The target is a Vibrio flavodoxin: MNTKQLDCIDRKNRWLHDLVEVEFPTKESLEGRKLYFQRLEQLTYQEVDPDLLAKQELILSVDDIFRVDFHRLTVMYAILQSHHWVETREQELIVEYLSQIILTSDIDLYVGFKEGEPVGAAMICQDEETLLISDVITTNNLPLSQFVGDLIRKITSNKKLNKTVILES

The starting binder is a nanobody: EVQLVESGGRLVRTGGSLRLSCAASGSTSSILLMGWFRQAPGKEREVVALITASGASTWHADFVKGRFTISRDNAKNTVYLQMNSLKPEDTAVYYCAAFTPDNLGGYWGQGTQVTVSS

Predicted starting complex, target first:
Amino acid sequence: MNTKQLDCIDRKNRWLHDLVEVEFPTKESLEGRKLYFQRLEQLTYQEVDPDLLAKQELILSVDDIFRVDFHRLTVMYAILQSHHWVETREQELIVEYLSQIILTSDIDLYVGFKEGEPVGAAMICQDEETLLISDVITTNNLPLSQFVGDLIRKITSNKKLNKTVILES
Amino acid sequence: EVQLVESGGRLVRTGGSLRLSCAASGSTSSILLMGWFRQAPGKEREVVALITASGASTWHADFVKGRFTISRDNAKNTVYLQMNSLKPEDTAVYYCAAFTPDNLGGYWGQGTQVTVSS
Repeated sequence: MNTKQLDCIDRKNRWLHDLVEVEFPTKESLEGRKLYFQRLEQLTYQEVDPDLLAKQELILSVDDIFRVDFHRLTVMYAILQSHHWVETREQELIVEYLSQIILTSDIDLYVGFKEGEPVGAAMICQDEETLLISDVITTNNLPLSQFVGDLIRKITSNKKLNKTVILES
Repeated sequence: EVQLVESGGRLVRTGGSLRLSCAASGSTSSILLMGWFRQAPGKEREVVALITASGASTWHADFVKGRFTISRDNAKNTVYLQMNSLKPEDTAVYYCAAFTPDNLGGYWGQGTQVTVSS
């Protein structure tokens, strides 16, 4: 991975780290950040072919995927992300941490719905050369690659993407 | 299952105060987040305040910041909304909600009407 792709990743990770860089962070939100970043350190970044992913059979339409711009969608995002952990205590800490997103919305978060239920979420960070898809989770047996493909269709409005696509998984 | 019962909504004058309560019962140990939402006639439901299961973190919408305070009593599984300096635009049905890993759309109460007169 080259230096330009690393800059996009660094910007995203700095934003996540700084969610709790406030005057009086809660003990729980700091523990949640530690837990979140421990998982993040086990993930890898891979370049993916957006055209190949977008050609997959649609599971979710573009009208079933929403950019997070309401507090309720941020709640759903945080609780979806907590499913990466099994222990209830860990889920509570992740929600404590990620709920800080409610106070800001400078990064693109998405939630996908199937039959009225939230079934997937992801974070999008991009610049002129790179589109980074990270923080990806799916539930209800929705395949991760198909959700990513549906998300790309939503973001591009089915138009050609002239950027390197990086997937964190 | 989680059941939520709101209470405390009534008619108050501008500048007045009111405290709403939401008692949770059932599978309350699974709750990750609770909050208060409101819906005025002809408007979409909007978040007023949120509180984590521990009670350590709270969030308040900008339009109520400094006037409303969410809190909880974990021993009673009850969440409160203290509403001060009420304005006519605070008139709405106020709903309590609880969010669990297995119900991301949330459990909702029936709502309690708050009416602020001039």

The site is largely helical, with a hydrophobic patch around the target's Val75, Ile79 and Val95 and charged residues such as Arg72, Glu92 and Glu96 nearby. All structures and outcomes here come from computation, not from measurements of binding. Nanobody numbering is sequential rather than by an antibody scheme.

## Trial 1: positions 32 and 56

With p.Leu32Asn + p.Ala56Leu, predicted affinity falls sharply. In the starting design, Leu32 of CDR1 nestles among the target's Ile79, Gln91, Glu92 and Val95, while Ala56 of CDR2 rests on target Thr26. The variant cannot be placed reliably. Lost hydrophobic packing and crowding are both plausible causes, but the edits cannot be judged separately.

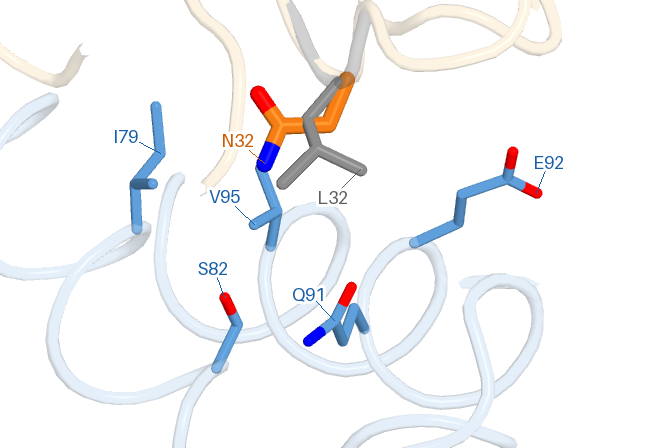
The p.Leu32Asn edit overlaid on the earlier pose, with the old side chain gray, the new one orange, and target residues including Ile79 and Val95 blue. Here and below, any dashes link polar atoms that lie close in one sampled model; a bond that most other predictions lack is treated as absent in the text.

## Trial 2: position 100

In CDR3, p.Thr100Arg is expected to reduce affinity. Threonine only grazes the target's Ile79, and the arginine variant has no dependable pose, so the contacts leave the loss unexplained.

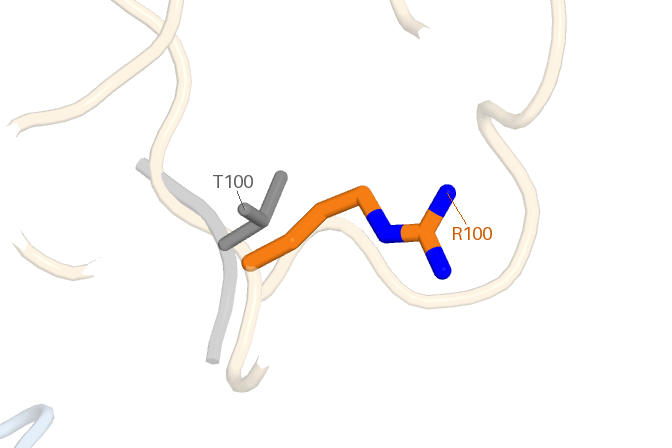
The p.Thr100Arg edit, with no target residue near enough to draw.

## Trial 3: position 101

Next door, p.Pro101Gln brings a large fall in predicted affinity. The proline's backbone hydrogen-bonds to the target's His83; with glutamine, the binding geometry is uncertain. The ring may hold CDR3 in the shape that this bond requires.

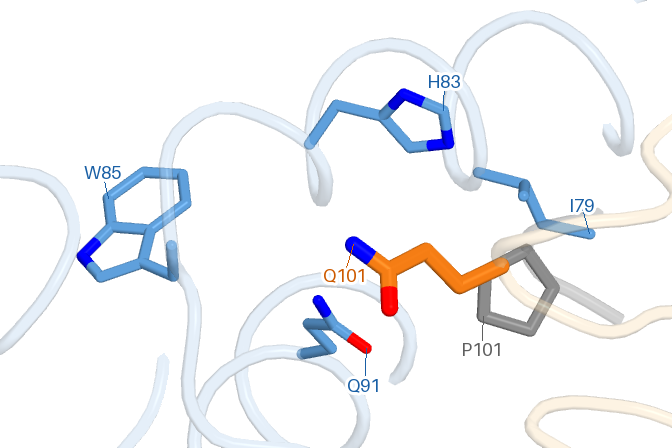
The p.Pro101Gln edit beside target Ile79, His83, Trp85 and Gln91.

## Trial 4: positions 99 and 105

Predicted affinity falls with p.Phe99His + p.Gly105Leu, both in CDR3. Phe99 covers the target's Val75 and Ile79, whereas Gly105 just brushes its Met76. A more polar ring may suit that greasy patch poorly, though without a trustworthy pose the leucine could equally be responsible.

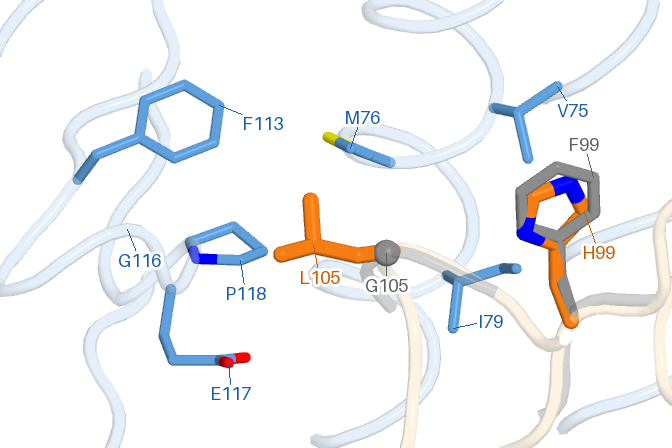
The p.Phe99His + p.Gly105Leu edits overlaid on the earlier pose, near target Val75, Met76, Ile79 and Pro118.

## Trial 5: position 50

The CDR2 edit p.Leu50Tyr leaves predicted affinity essentially unchanged. Either side chain lies against the target's Val75. Elsewhere, binder Ser57 gains a hydrogen bond to target Gln100 while binder Trp59 loses contact with target Ile102, changes that may cancel. The starting sequence remains the best design so far.

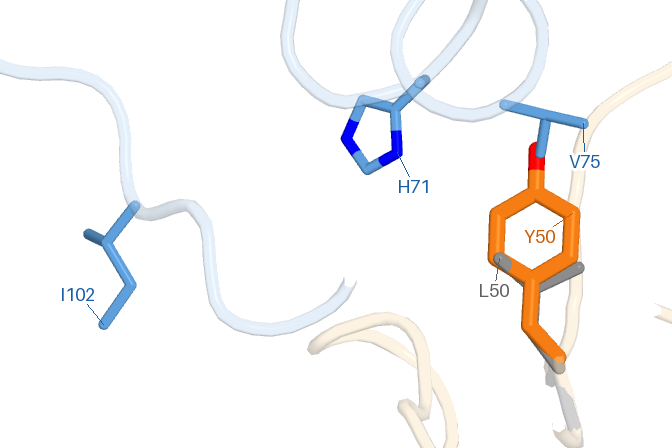
The p.Leu50Tyr edit with target His71, Val75 and Ile102.

## Trial 6: position 105

With p.Gly105Asn, predicted affinity rises. Where glycine scarcely reaches the target's Met76, asparagine hydrogen-bonds through its backbone to target Arg72 and through its side chain to the backbone of target Gly116. A short amide seems well matched to this polar edge of the site. The edit is carried forward.

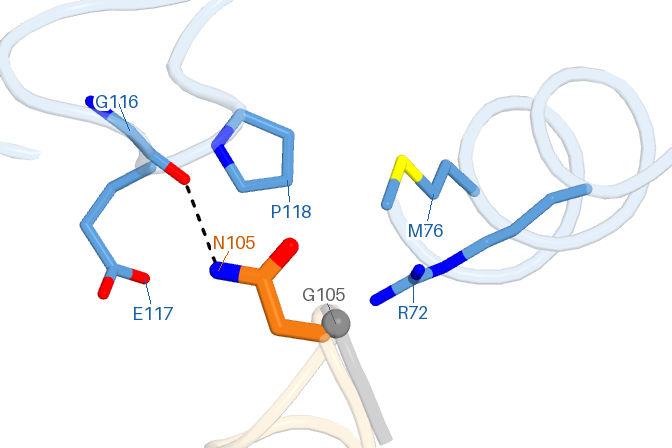
The p.Gly105Asn edit near target Arg72, Met76 and Gly116.

## Trial 7: positions 29 and 59

The pair p.Ser29Gly + p.Trp59Ile is expected to enhance affinity. Position 29, in CDR1, skims the target's Thr88 before and after. In CDR2, Trp59 lies on target Ile102 and Leu103 and hydrogen-bonds to the former's backbone; isoleucine instead meets target Ser99. The smaller side chain may fit more easily, or glycine may relax CDR1, but the contacts do not settle it. Both edits join the best design so far.

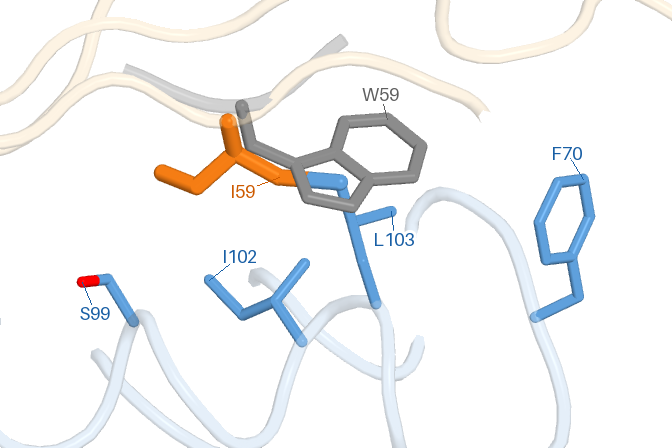
The p.Trp59Ile edit with target Phe70, Ser99, Ile102 and Leu103.

## Trial 8: position 32

Predicted affinity falls when p.Leu32Arg is introduced. Arginine retains the leucine's contacts with target Ile79, Glu92 and Val95, and swaps packing against target Gln91 for a hydrogen bond. Binder Ala53 also comes away from target Glu92. The new bond probably fails to repay the cost of placing a charge beside hydrophobic residues.

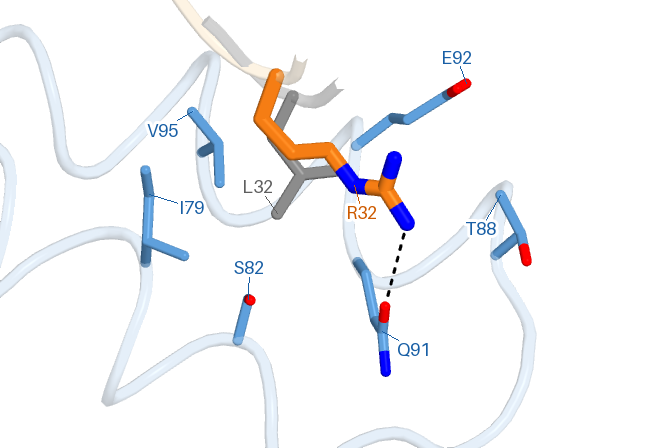
The p.Leu32Arg edit among target Ile79, Gln91, Glu92 and Val95.

## Trial 9: position 54

After p.Ser54Ala in CDR2, predicted affinity holds steady. The serine's hydrogen bond to target Glu96 gives way to packing against target Glu28 and Glu92. Binder Ala53 and Ala56 lose touch with target Glu92 and Thr26 respectively, but the backbone of binder Gly55 now bonds to Glu96, perhaps compensating. Serine stays.

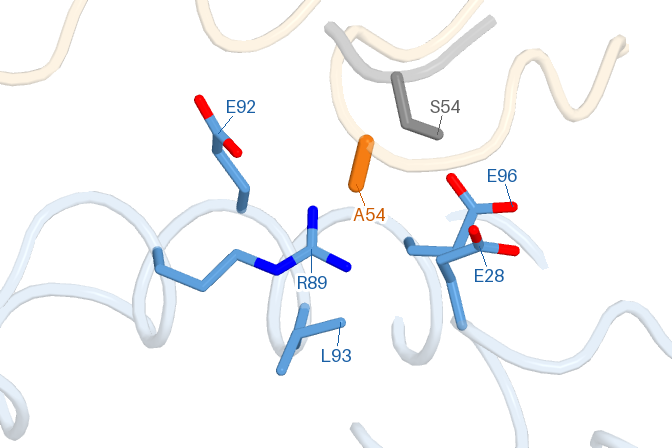
The p.Ser54Ala edit near target Glu28, Glu92 and Glu96.

## Trial 10: position 54 again

The bulkier p.Ser54Phe makes no appreciable difference to predicted affinity either. The ring gives up the serine's hydrogen bond and spreads across the target's Glu28, Glu92, Leu93 and Glu96. Packing apparently substitutes for the polar contact without bettering it, and the edit is not kept.

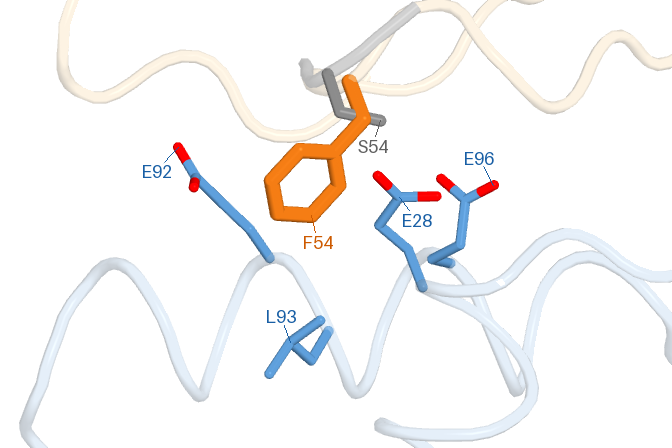
The p.Ser54Phe edit with target Glu28, Glu92, Leu93 and Glu96.

## Trial 11: position 57

Further along CDR2, p.Ser57Tyr is expected to reduce affinity greatly. Serine hydrogen-bonds to the target's Glu96, whereas tyrosine reaches its Ser99 and Gln100, bonding to the latter. Binder Ile59 loses its contact with Ser99, although binder Ser54 picks up target Glu28. The likely problem is that the large ring both abandons the carboxylate and intrudes on a neighbour.

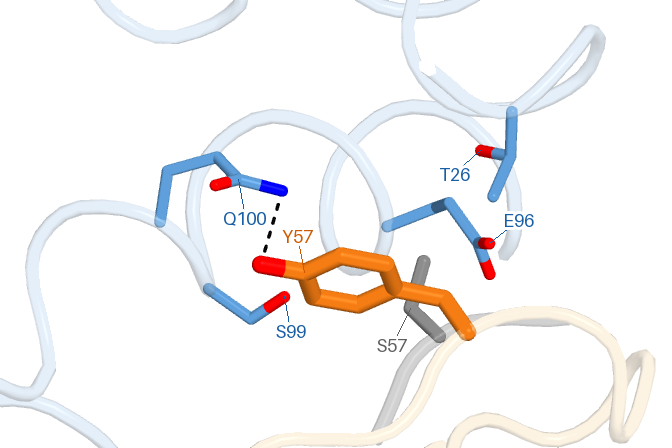
The p.Ser57Tyr edit beside target Thr26, Glu96, Ser99 and Gln100.

## Trial 12: position 56

With p.Ala56Ser, predicted affinity falls steeply. The alanine methyl sits against the target's Thr26, while serine hydrogen-bonds to its Glu28 instead. Stripping water from the hydroxyl may cost more than the bond returns, though this hardly explains so large a loss.

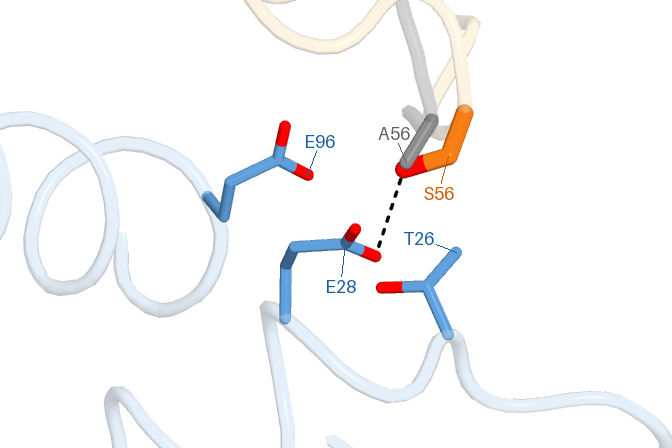
The p.Ala56Ser edit with target Thr26, Glu28 and Glu96.

## Trial 13: position 104

Predicted affinity rises with the CDR3 edit p.Leu104Pro. Leucine touches the target's Met76, Ile79, Leu80, His83 and Pro118, of which proline keeps only Ile79 and Pro118. New packing appears elsewhere, however: binder Leu50, Asn105 and Trp108 meet target Ile102, Pro118 and Arg72 respectively. Proline may stiffen the loop in a shape that seats the whole nanobody better. It becomes part of the best design so far.

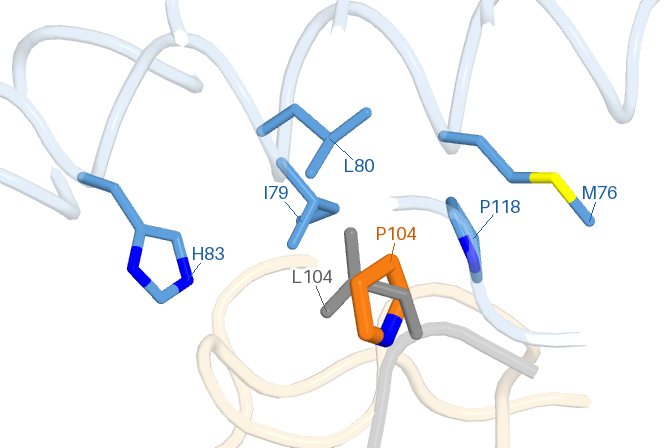
The p.Leu104Pro edit near target Met76, Ile79, Leu80, His83 and Pro118.

## Trial 14: positions 33 and 104

Together, p.Leu33Val + p.Pro104Thr are expected to reduce affinity severely. In CDR1, the shorter valine keeps the target's Val75 but no longer reaches its Val95. Threonine retains the proline's contacts and adds target Met76, yet binder Leu50 and Ile59 part from target Ile102 and Leu103. Shorter reach, a looser CDR3 or both could be responsible.

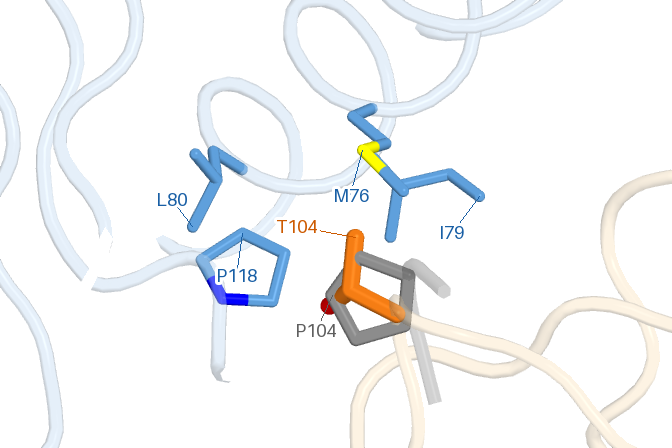
The p.Pro104Thr edit with target Met76, Ile79, Leu80 and Pro118.

## Trial 15: positions 57 and 99

For p.Ser57Phe + p.Phe99Arg, predicted affinity falls a long way. In the best design so far, Ser57 hydrogen-bonds to target Thr26 and Glu96, and Phe99 lies over target Val75 and Ile79. No convincing arrangement emerges for the variant. Phenylalanine lacks the serine's hydroxyl and arginine brings charge to a nonpolar patch, so either edit could contribute.

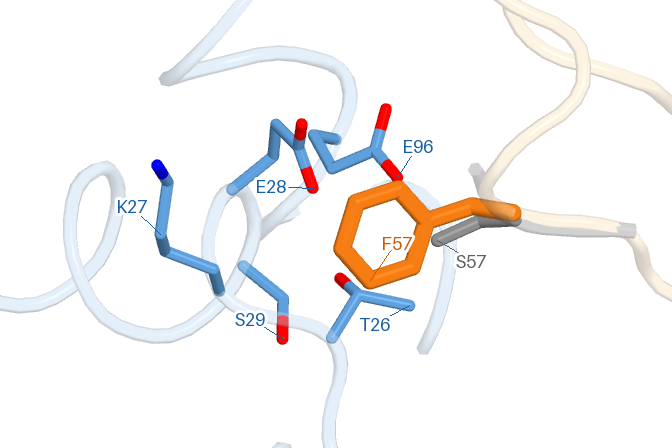
The p.Ser57Phe edit overlaid on the earlier pose, near target Thr26, Glu28 and Glu96.

## What the target favors

The overall best design carries p.Ser29Gly + p.Trp59Ile + p.Leu104Pro + p.Gly105Asn. Its interface is modelled with confidence, and its predicted affinity is far above that of the start.

Its sequence is: EVQLVESGGRLVRTGGSLRLSCAASGSTGSILLMGWFRQAPGKEREVVALITASGASTIHADFVKGRFTISRDNAKNTVYLQMNSLKPEDTAVYYCAAFTPDNPNGYWGQGTQVTVSS

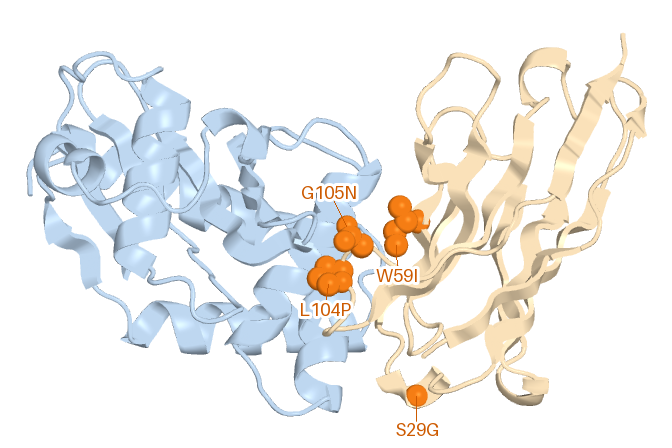
The final complex, with the target pale blue, the binder pale orange and side chains that differ from the start as orange spheres.

The predictions favor hydrophobic cover for the target's Val75, Ile79 and Val95, supplied by binder Leu32, Leu33 and Phe99, although only Leu32 is tested alone. In CDR2 they favor small residues: alanine at 56 against target Thr26, and serine at 57 bonding to target Glu96. In CDR3 they prefer prolines at 101 and 104, and an asparagine at 105 that reaches the backbone of target Gly116. Binder Gly29 and Ile59 are supported only as a pair, while positions 50 and 54 tolerate the alternatives tried.

They argue against charge at binder position 32, a hydroxyl at 56 and an aromatic ring at 57. At each of these positions a variant makes a new hydrogen bond and still loses predicted affinity, so a polar contact should be weighed against whatever it displaces.